The target is a Nudix hydrolase domain-containing protein from Halobacteria.

Target sequence: MTDNDLAERSRERVADWLAALRERYDGFERVEKRWELAPDAYERDRERIAAGANGGGGIWVTNDDGEVLLVRNEGDEGWADPGGKREAGESFEAAARREVREETAVRATITGLREAHVLELVDETDPRRPSLASLIAIFDGEYAGGDPRPREGEIAAAEWVVSPPEAVLYPEVADRPYPASE

Starting minibinder sequence: MYTVEVTIVDIDEEENAPHVNFRITSPSGGEYDYGKYFPITPDFDFDAVVERAERLGELILARQ

A model of the two together, with the target as the first chain:
């Protein structure tokens, strides 16, 4: 398979995923982002996409006190919602629930789709390489059990918060609702 | 110094949805685009979209 064939397939796959999500969920936001990647990161994503492991998912988890579950990854200053990469053959919902449980020990019930992030993945050093398409699904969810416990070696902290932290990994973390501080 | 230019389109003809674009310009002159489509729901309020887009632009700039 050529790089151009893979790129076209990734765009078609993302389009199919968006169509399926629109059939399942109403009212979610669509975010478009361009990620300029170091060559080794681009190659890792290309290999994942070629193996059918495109995309990822996370959950904006709230509890009965209106708090939001956030994590801070090892090596990062900014906080984010828990989530991670989708495995081949895995639904976005299954990936999101799995990643939240793995990263935080928390279980959440998905209640809806909040955002679909459509990503354009670009090799920052070689504009002749085709851009690849990917999708990250951010769900809404309600706490369903477990006490937050960061995954050793990957997550530095997992906490319930009442308001946006000063340091966020990406701007949407500060833009989403924090019910306890409304 | 970074700058963020916010462009709002009431209804993007191809997507049939409000669209907001954030153009971020770095101190070196590099430009990046961040696009967001807002769903039209029964409780849709375009003034609220504008206010939120402006706040998001401020959050993007503060993160730089």
């Amino acid at each position: 398979m050529t790089d151009n064939d893979l790129a076209e397939r990734s765009r078609e796959r993302v389009a199919d995923w968006l169509a399926a999500l629109r059939e399942r969920y109403d009212g979610f936001e669509r975010v478009e982002k361009r990620w300029e990647l170091a060559p080794d990161a681009y190659e890792r994503d290309r290999e994942r996409i070629a193996a059918g492991a495109n995309g990822g998912g996370g959950i904006w988890v709230t509890n009965d006190d209106g708090e939001v579950l956030l994590v801070r990854n090892e090596g990062d200053e900014g906080w984010a919602d828990p989530g991670g990469k989708r495995e081949a053959g895995e639904s976005f919902e299954a990936a999101a629930r799995r990643e939240v449980r793995e990263e935080t020990a928390v279980r959440a019930t998905i209640t809806g789709l909040r955002e679909a992030h459509v990503l354009e993945l670009v090799d920052e050093t070689d504009p002749r390489r085709p851009s690849l398409a990917s999708l990250i699904a951010i769900f809404d969810g309600e706490y369903a059990g477990g006490d937050p416990r960061p995954r050793e070696g990957e997550i530095a902290a997992a906490e319930w918060v009442v308001s946006p932290p000063e340091a966020v990994l990406y701007p949407e973390v500060a833009d989403r609702p924090y019910p306890a501080s409304e | 110094m970074y700058t963020v230019e916010v462009t709002i389109v009431d209804i993007d003809e191809e997507e049939n949805a409000p669209h907001v674009n954030f153009r971020i310009t770095s101190p070196s002159g590099g430009e990046y685009d961040y696009g967001k489509y807002f769903p039209i729901t029964p409780d849709f309020d375009f003034d609220a979209v504008v206010e939120r887009a402006e706040r998001l632009g401020e959050l993007i700039l503060a993160r730089q």

All structures and outcomes described here are computed, and none rests on a measurement.

The leucine 56 to phenylalanine form of the binder is predicted to grip the target less tightly than the starting design, which remains the parent sequence. Leu56, in the binder's first helix, rests against target Pro171 and Asp175. The mutant cannot be placed reliably on the target, possibly because the ring is too bulky for this helix-to-helix contact.

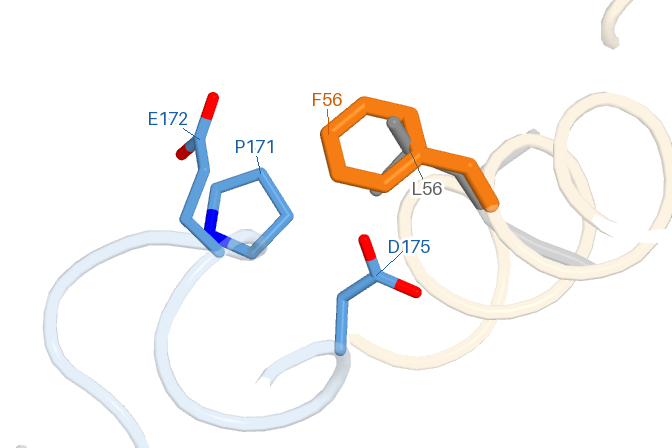
Leucine 56 to phenylalanine, with the old side chain in gray, the new one in orange and target Pro171, Glu172 and Asp175 in blue. Only one of the repeated predictions is pictured each time, with dashes for its possible hydrogen bonds; the text goes by what most predictions agree on, which may be fewer bonds.

The predicted outcome of tyrosine 37 to glutamine is a loss of binding. Tyr37, in the binder's third strand, forms a backbone hydrogen bond with target Arg30 and also lies against that residue. The mutant has no dependable binding geometry. Since glutamine offers the same backbone groups, the loss probably comes from the side chain.

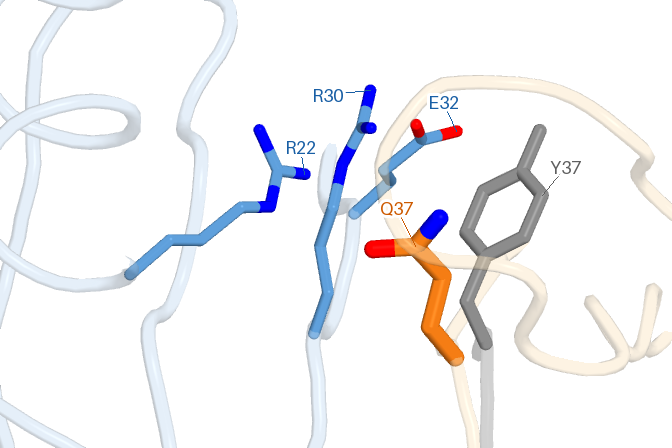
Tyrosine 37 to glutamine, with the mutant overlaid on the parent's pose beside target Arg22, Arg30 and Glu32.

Of the parent sequence and the tyrosine 37 to phenylalanine mutant, the better predicted binder is the parent. Phenylalanine keeps a ring that could cover target Arg30, yet the modelled complex is uncertain. This suggests that the tyrosine hydroxyl matters, although the parent's contacts show no specific partner for it.

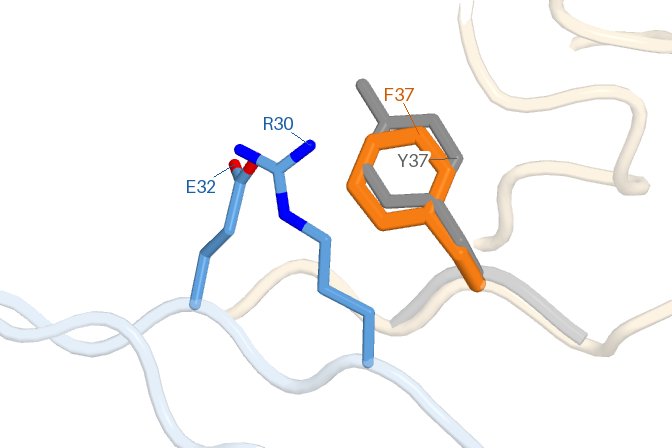
Tyrosine 37 to phenylalanine, with target Arg30 and Glu32.

The lysine 36 to asparagine form is expected to hold the target less tightly. Lys36, in the binder's third strand, lies against target Glu29 and forms a salt bridge with it. The mutant's position on the target is unresolved, plausibly because a short, neutral amide cannot supply that charge pairing.

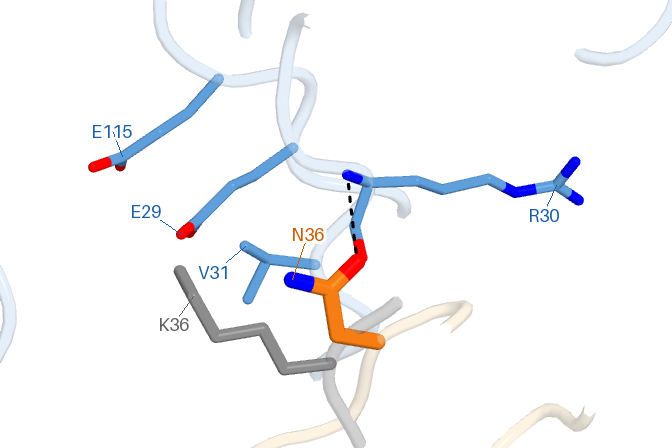
Lysine 36 to asparagine, with target Glu29, Arg30, Val31 and Glu115.

The computed outcome of leucine 59 to lysine is weaker binding. Leu59, in the binder's first helix, contacts target Ala174 and Asp175. Lysine might in principle pair with the aspartate, but no convincing complex emerges, suggesting that compact nonpolar packing is worth more here than an added charge.

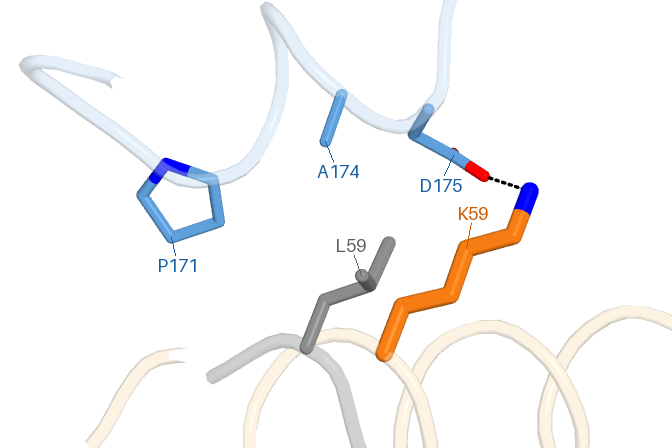
Leucine 59 to lysine, with target Pro171, Ala174 and Asp175.

Between the parent sequence and the tyrosine 34 to lysine mutant, the prediction favors the parent. Binder Tyr34 reaches from the third strand to target Val31, Lys33 and Glu172, hydrogen bonding to the glutamate. The mutant has no trustworthy placement. Lysine probably cannot replace the broad ring, and its charge may be unwelcome near target Lys33.

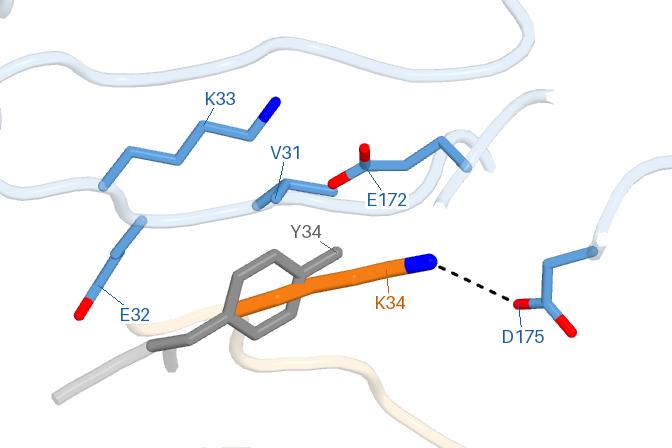
Tyrosine 34 to lysine, with target Val31, Lys33 and Glu172.

The tyrosine 37 to histidine form is predicted to grip less tightly, and its contacts cannot be assigned with confidence. The smaller polar ring may cover target Arg30 less well. With glutamine and phenylalanine also falling short, this position appears to prefer tyrosine's combination of a large ring and a polar tip.

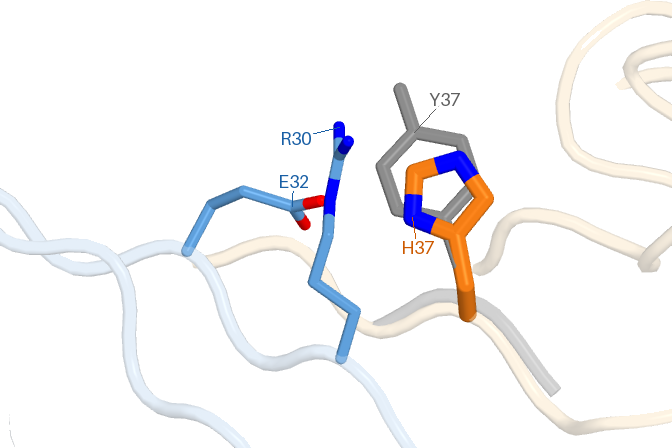
Tyrosine 37 to histidine, with target Arg30 and Glu32.

Changing leucine 59 to phenylalanine results in a predicted loss of binding. The replacement keeps a hydrophobic side chain where leucine meets target Ala174 and Asp175, but the binding mode becomes uncertain. Hydrophobicity alone therefore seems insufficient, and shape may matter as well.

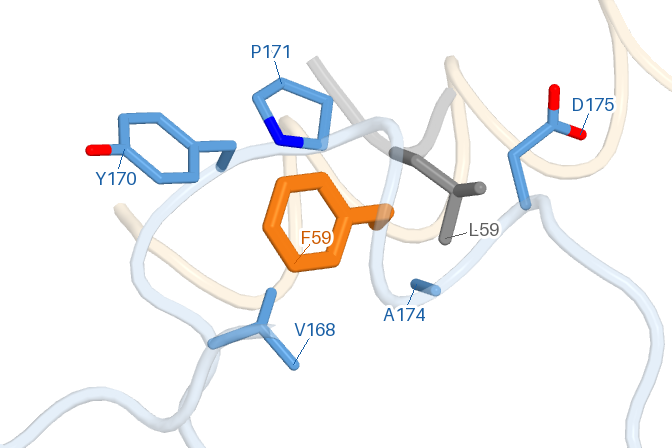
Leucine 59 to phenylalanine, with target Pro171, Ala174 and Asp175.

Of the parent sequence and the leucine 59 to tryptophan mutant, the parent is expected to bind better. This still larger ring also yields no well-defined complex. Leucine's compact, branched shape apparently suits target Ala174 and Asp175 better than either ring or lysine, and the starting design is still the parent.

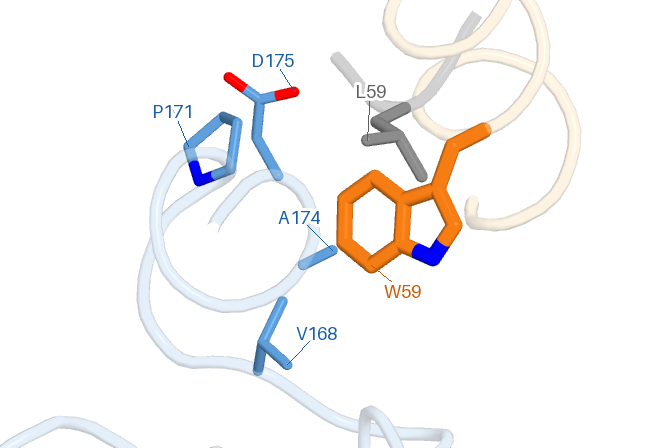
Leucine 59 to tryptophan, with target Val168, Pro171, Ala174 and Asp175.

The arginine 63 to leucine form is predicted to grip the target more tightly and becomes the parent sequence. Arg63, in the binder's first helix, hydrogen bonds to the backbone of target Leu169 and contacts Tyr170 and Pro171. Leucine gives up that bond, keeps both packing partners and adds target Val168. This largely nonpolar patch seems to reward a well-fitted aliphatic side chain.

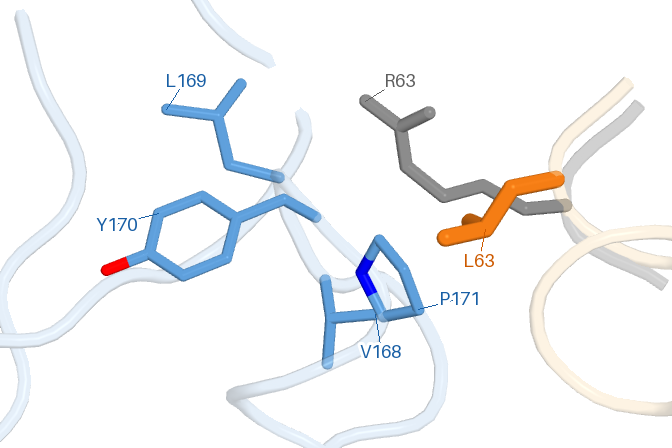
Arginine 63 to leucine, with target Val168, Leu169, Tyr170 and Pro171.

The modelled outcome of arginine 55 to histidine is no real change in binding, and the replacement is not kept. In the parent, Arg55 of the first helix forms a salt bridge with target Asp175, whereas histidine makes no lasting target contact. The bridge appears dispensable, perhaps because binder Arg52 also pairs with that aspartate.

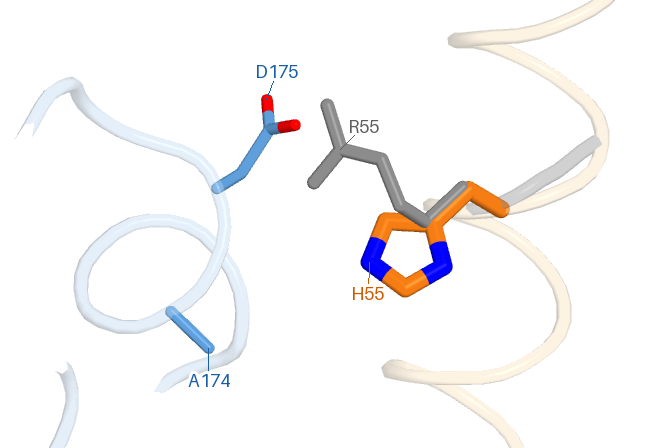
Arginine 55 to histidine, with target Ala174 and Asp175.

Between the parent sequence and the arginine 52 to lysine mutant, the parent is by far the better predicted binder. Arg52, in the binder's first helix, forms salt bridges with both Glu29 and Asp175 of the target. Lysine preserves the charge but gives no reliable bound arrangement. Arginine's broad guanidinium group can probably span the two carboxylates in a way that a single amine cannot.

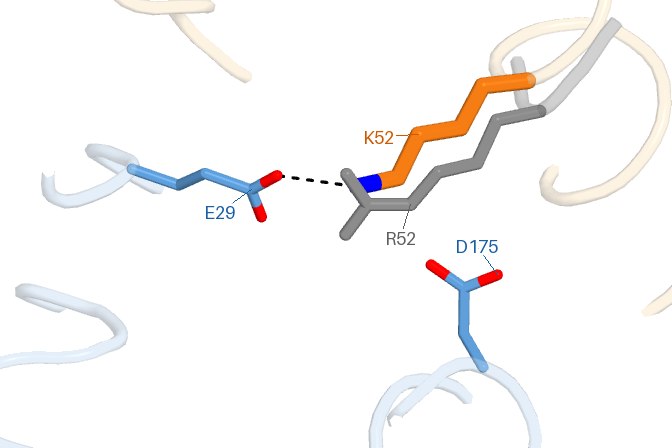
Arginine 52 to lysine, with target Glu29 and Asp175.

The leucine 63 to tyrosine form is computed to hold the target less tightly, so Leu63 stays. Tyrosine retains the contact with target Val168 but loses those with Tyr170 and Pro171. The rigid ring seems less able than leucine to engage the whole patch at once.

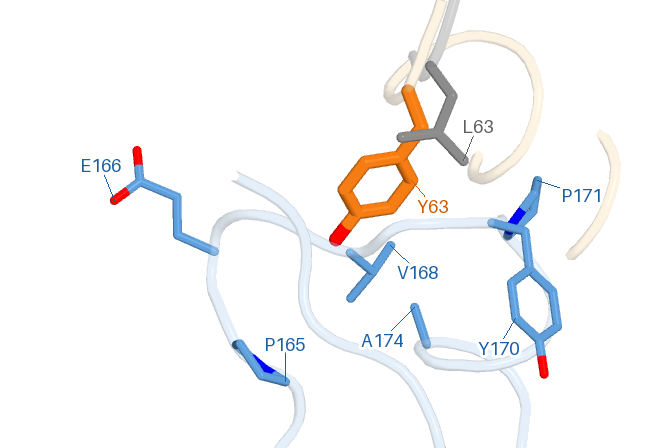
Leucine 63 to tyrosine, with target Val168, Tyr170 and Pro171.

The predicted outcome of tyrosine 32 to asparagine is a large gain in binding, and the replacement joins Leu63 in the parent sequence. Tyr32, in the binder's third strand, only grazes target Glu36. Asparagine instead hydrogen bonds to the backbone of target Arg34, which probably secures this end of the pairing between binder and target strands.

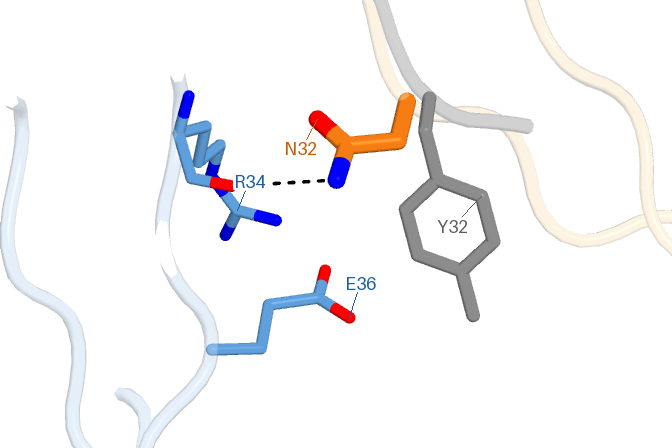
Tyrosine 32 to asparagine, with target Arg34 and Glu36.

Of the new parent sequence and the asparagine 32 to glutamate mutant, the parent is expected to bind far better. The hydrogen bond to the backbone of target Arg34 disappears, and the new carboxylate sits near target Glu36. Repulsion between the two negative charges likely compounds the loss.

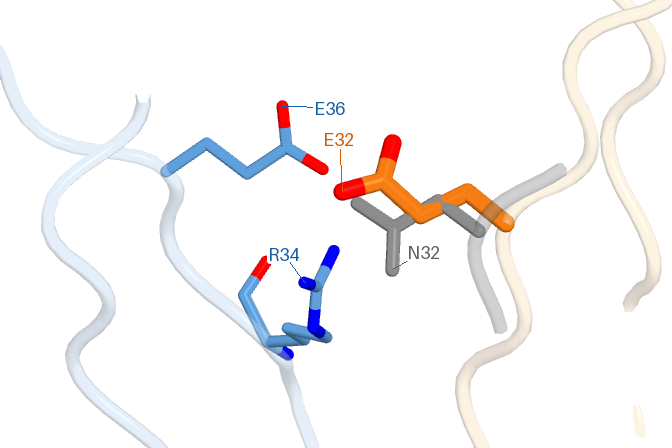
Asparagine 32 to glutamate, with target Arg34 and Glu36.

The asparagine 32 to methionine form is predicted to grip far less tightly, so Asn32 is retained. Methionine merely brushes target Arg34, without the hydrogen bond. Binder Lys36 also loses its contact with target Val31 and a salt bridge that it makes with Asp175 in the parent. That an uncharged replacement also fares so poorly points to the value of asparagine's bond.

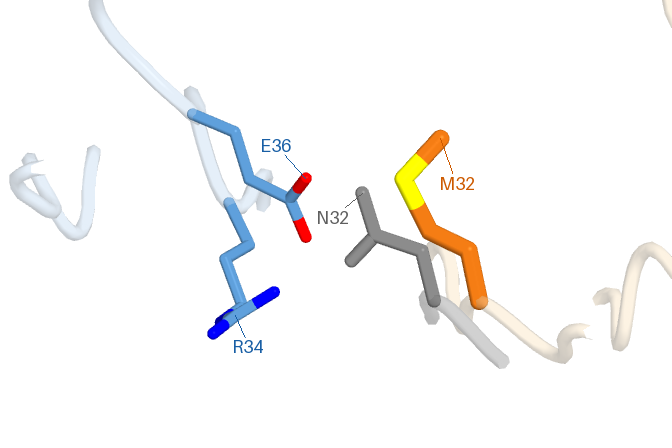
Asparagine 32 to methionine, with target Arg34 and Glu36.

Changing proline 18 to leucine brings a large predicted gain in binding and is carried forward. Neither residue, in the binder's second strand, makes persistent contact with the target. Binder Arg52 loses its packing against target Asp175 while keeping the salt bridge. These contacts do not explain the gain. One possibility is that leucine steadies the binder's sheet by supplying the backbone amide hydrogen that proline lacks.

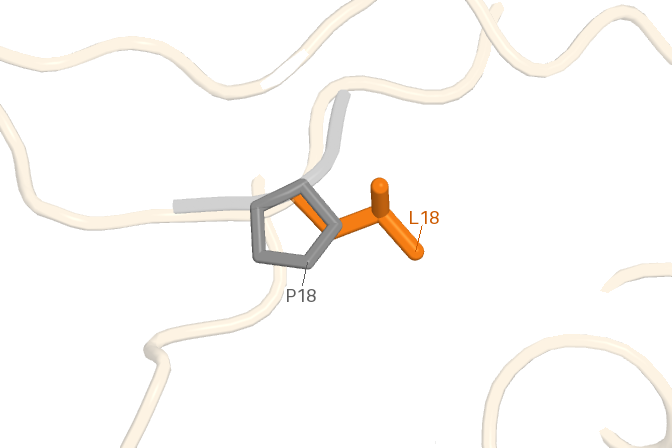
Proline 18 to leucine, with no target residue near enough to be drawn.

The best design overall combines proline 18 to leucine, tyrosine 32 to asparagine and arginine 63 to leucine. It is predicted to bind far better than the starting design, and its interface is modelled with confidence.

Final sequence: MYTVEVTIVDIDEEENALHVNFRITSPSGGENDYGKYFPITPDFDFDAVVERAERLGELILALQ

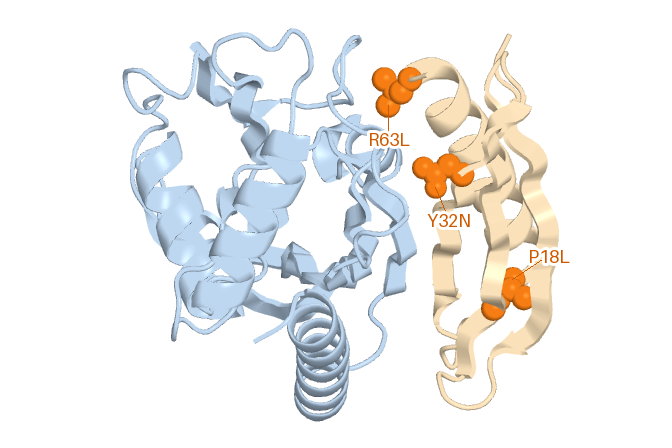
The whole final complex, with the target in pale blue, the binder in pale orange and the side chains that differ from the start as orange spheres.

The predictions favor a binder that pairs one strand with the target strand running from Glu29 to Glu36. Binder Gly35 and Tyr37 provide backbone hydrogen bonds to target Glu32 and Arg30, respectively. Along this binder strand, the preferred side chains are a short amide at position 32 for bonding to the target backbone, tyrosines at 34 and 37 for packing, and a positively charged lysine at 36 for target Glu29 and Asp175. In the final model, binder Asp12 and Glu15 also pair with target Arg30, Glu15 reaches target Arg22, and binder Pro39 rests on target Gly27 to Glu29, although no mutant tests these positions.

On the binder's helix, the predictions favor arginine at 52 to bridge target Glu29 and Asp175. They also favor leucines at 56, 59 and 63, which together with the untested Ile60 cover the target surface from Val168 to Asp175. Binder position 55 tolerates histidine, and away from the interface leucine is strongly preferred to proline at 18.

The choices to avoid in the binder, by the same predictions, are aromatic rings in place of the three helix leucines, long charged side chains at 59 or 63, and lysine at 34 or 52. Asparagine at 36 and tyrosine, methionine or glutamate at 32 are also disfavored, and at 37 even a replacement as conservative as phenylalanine is expected to weaken binding.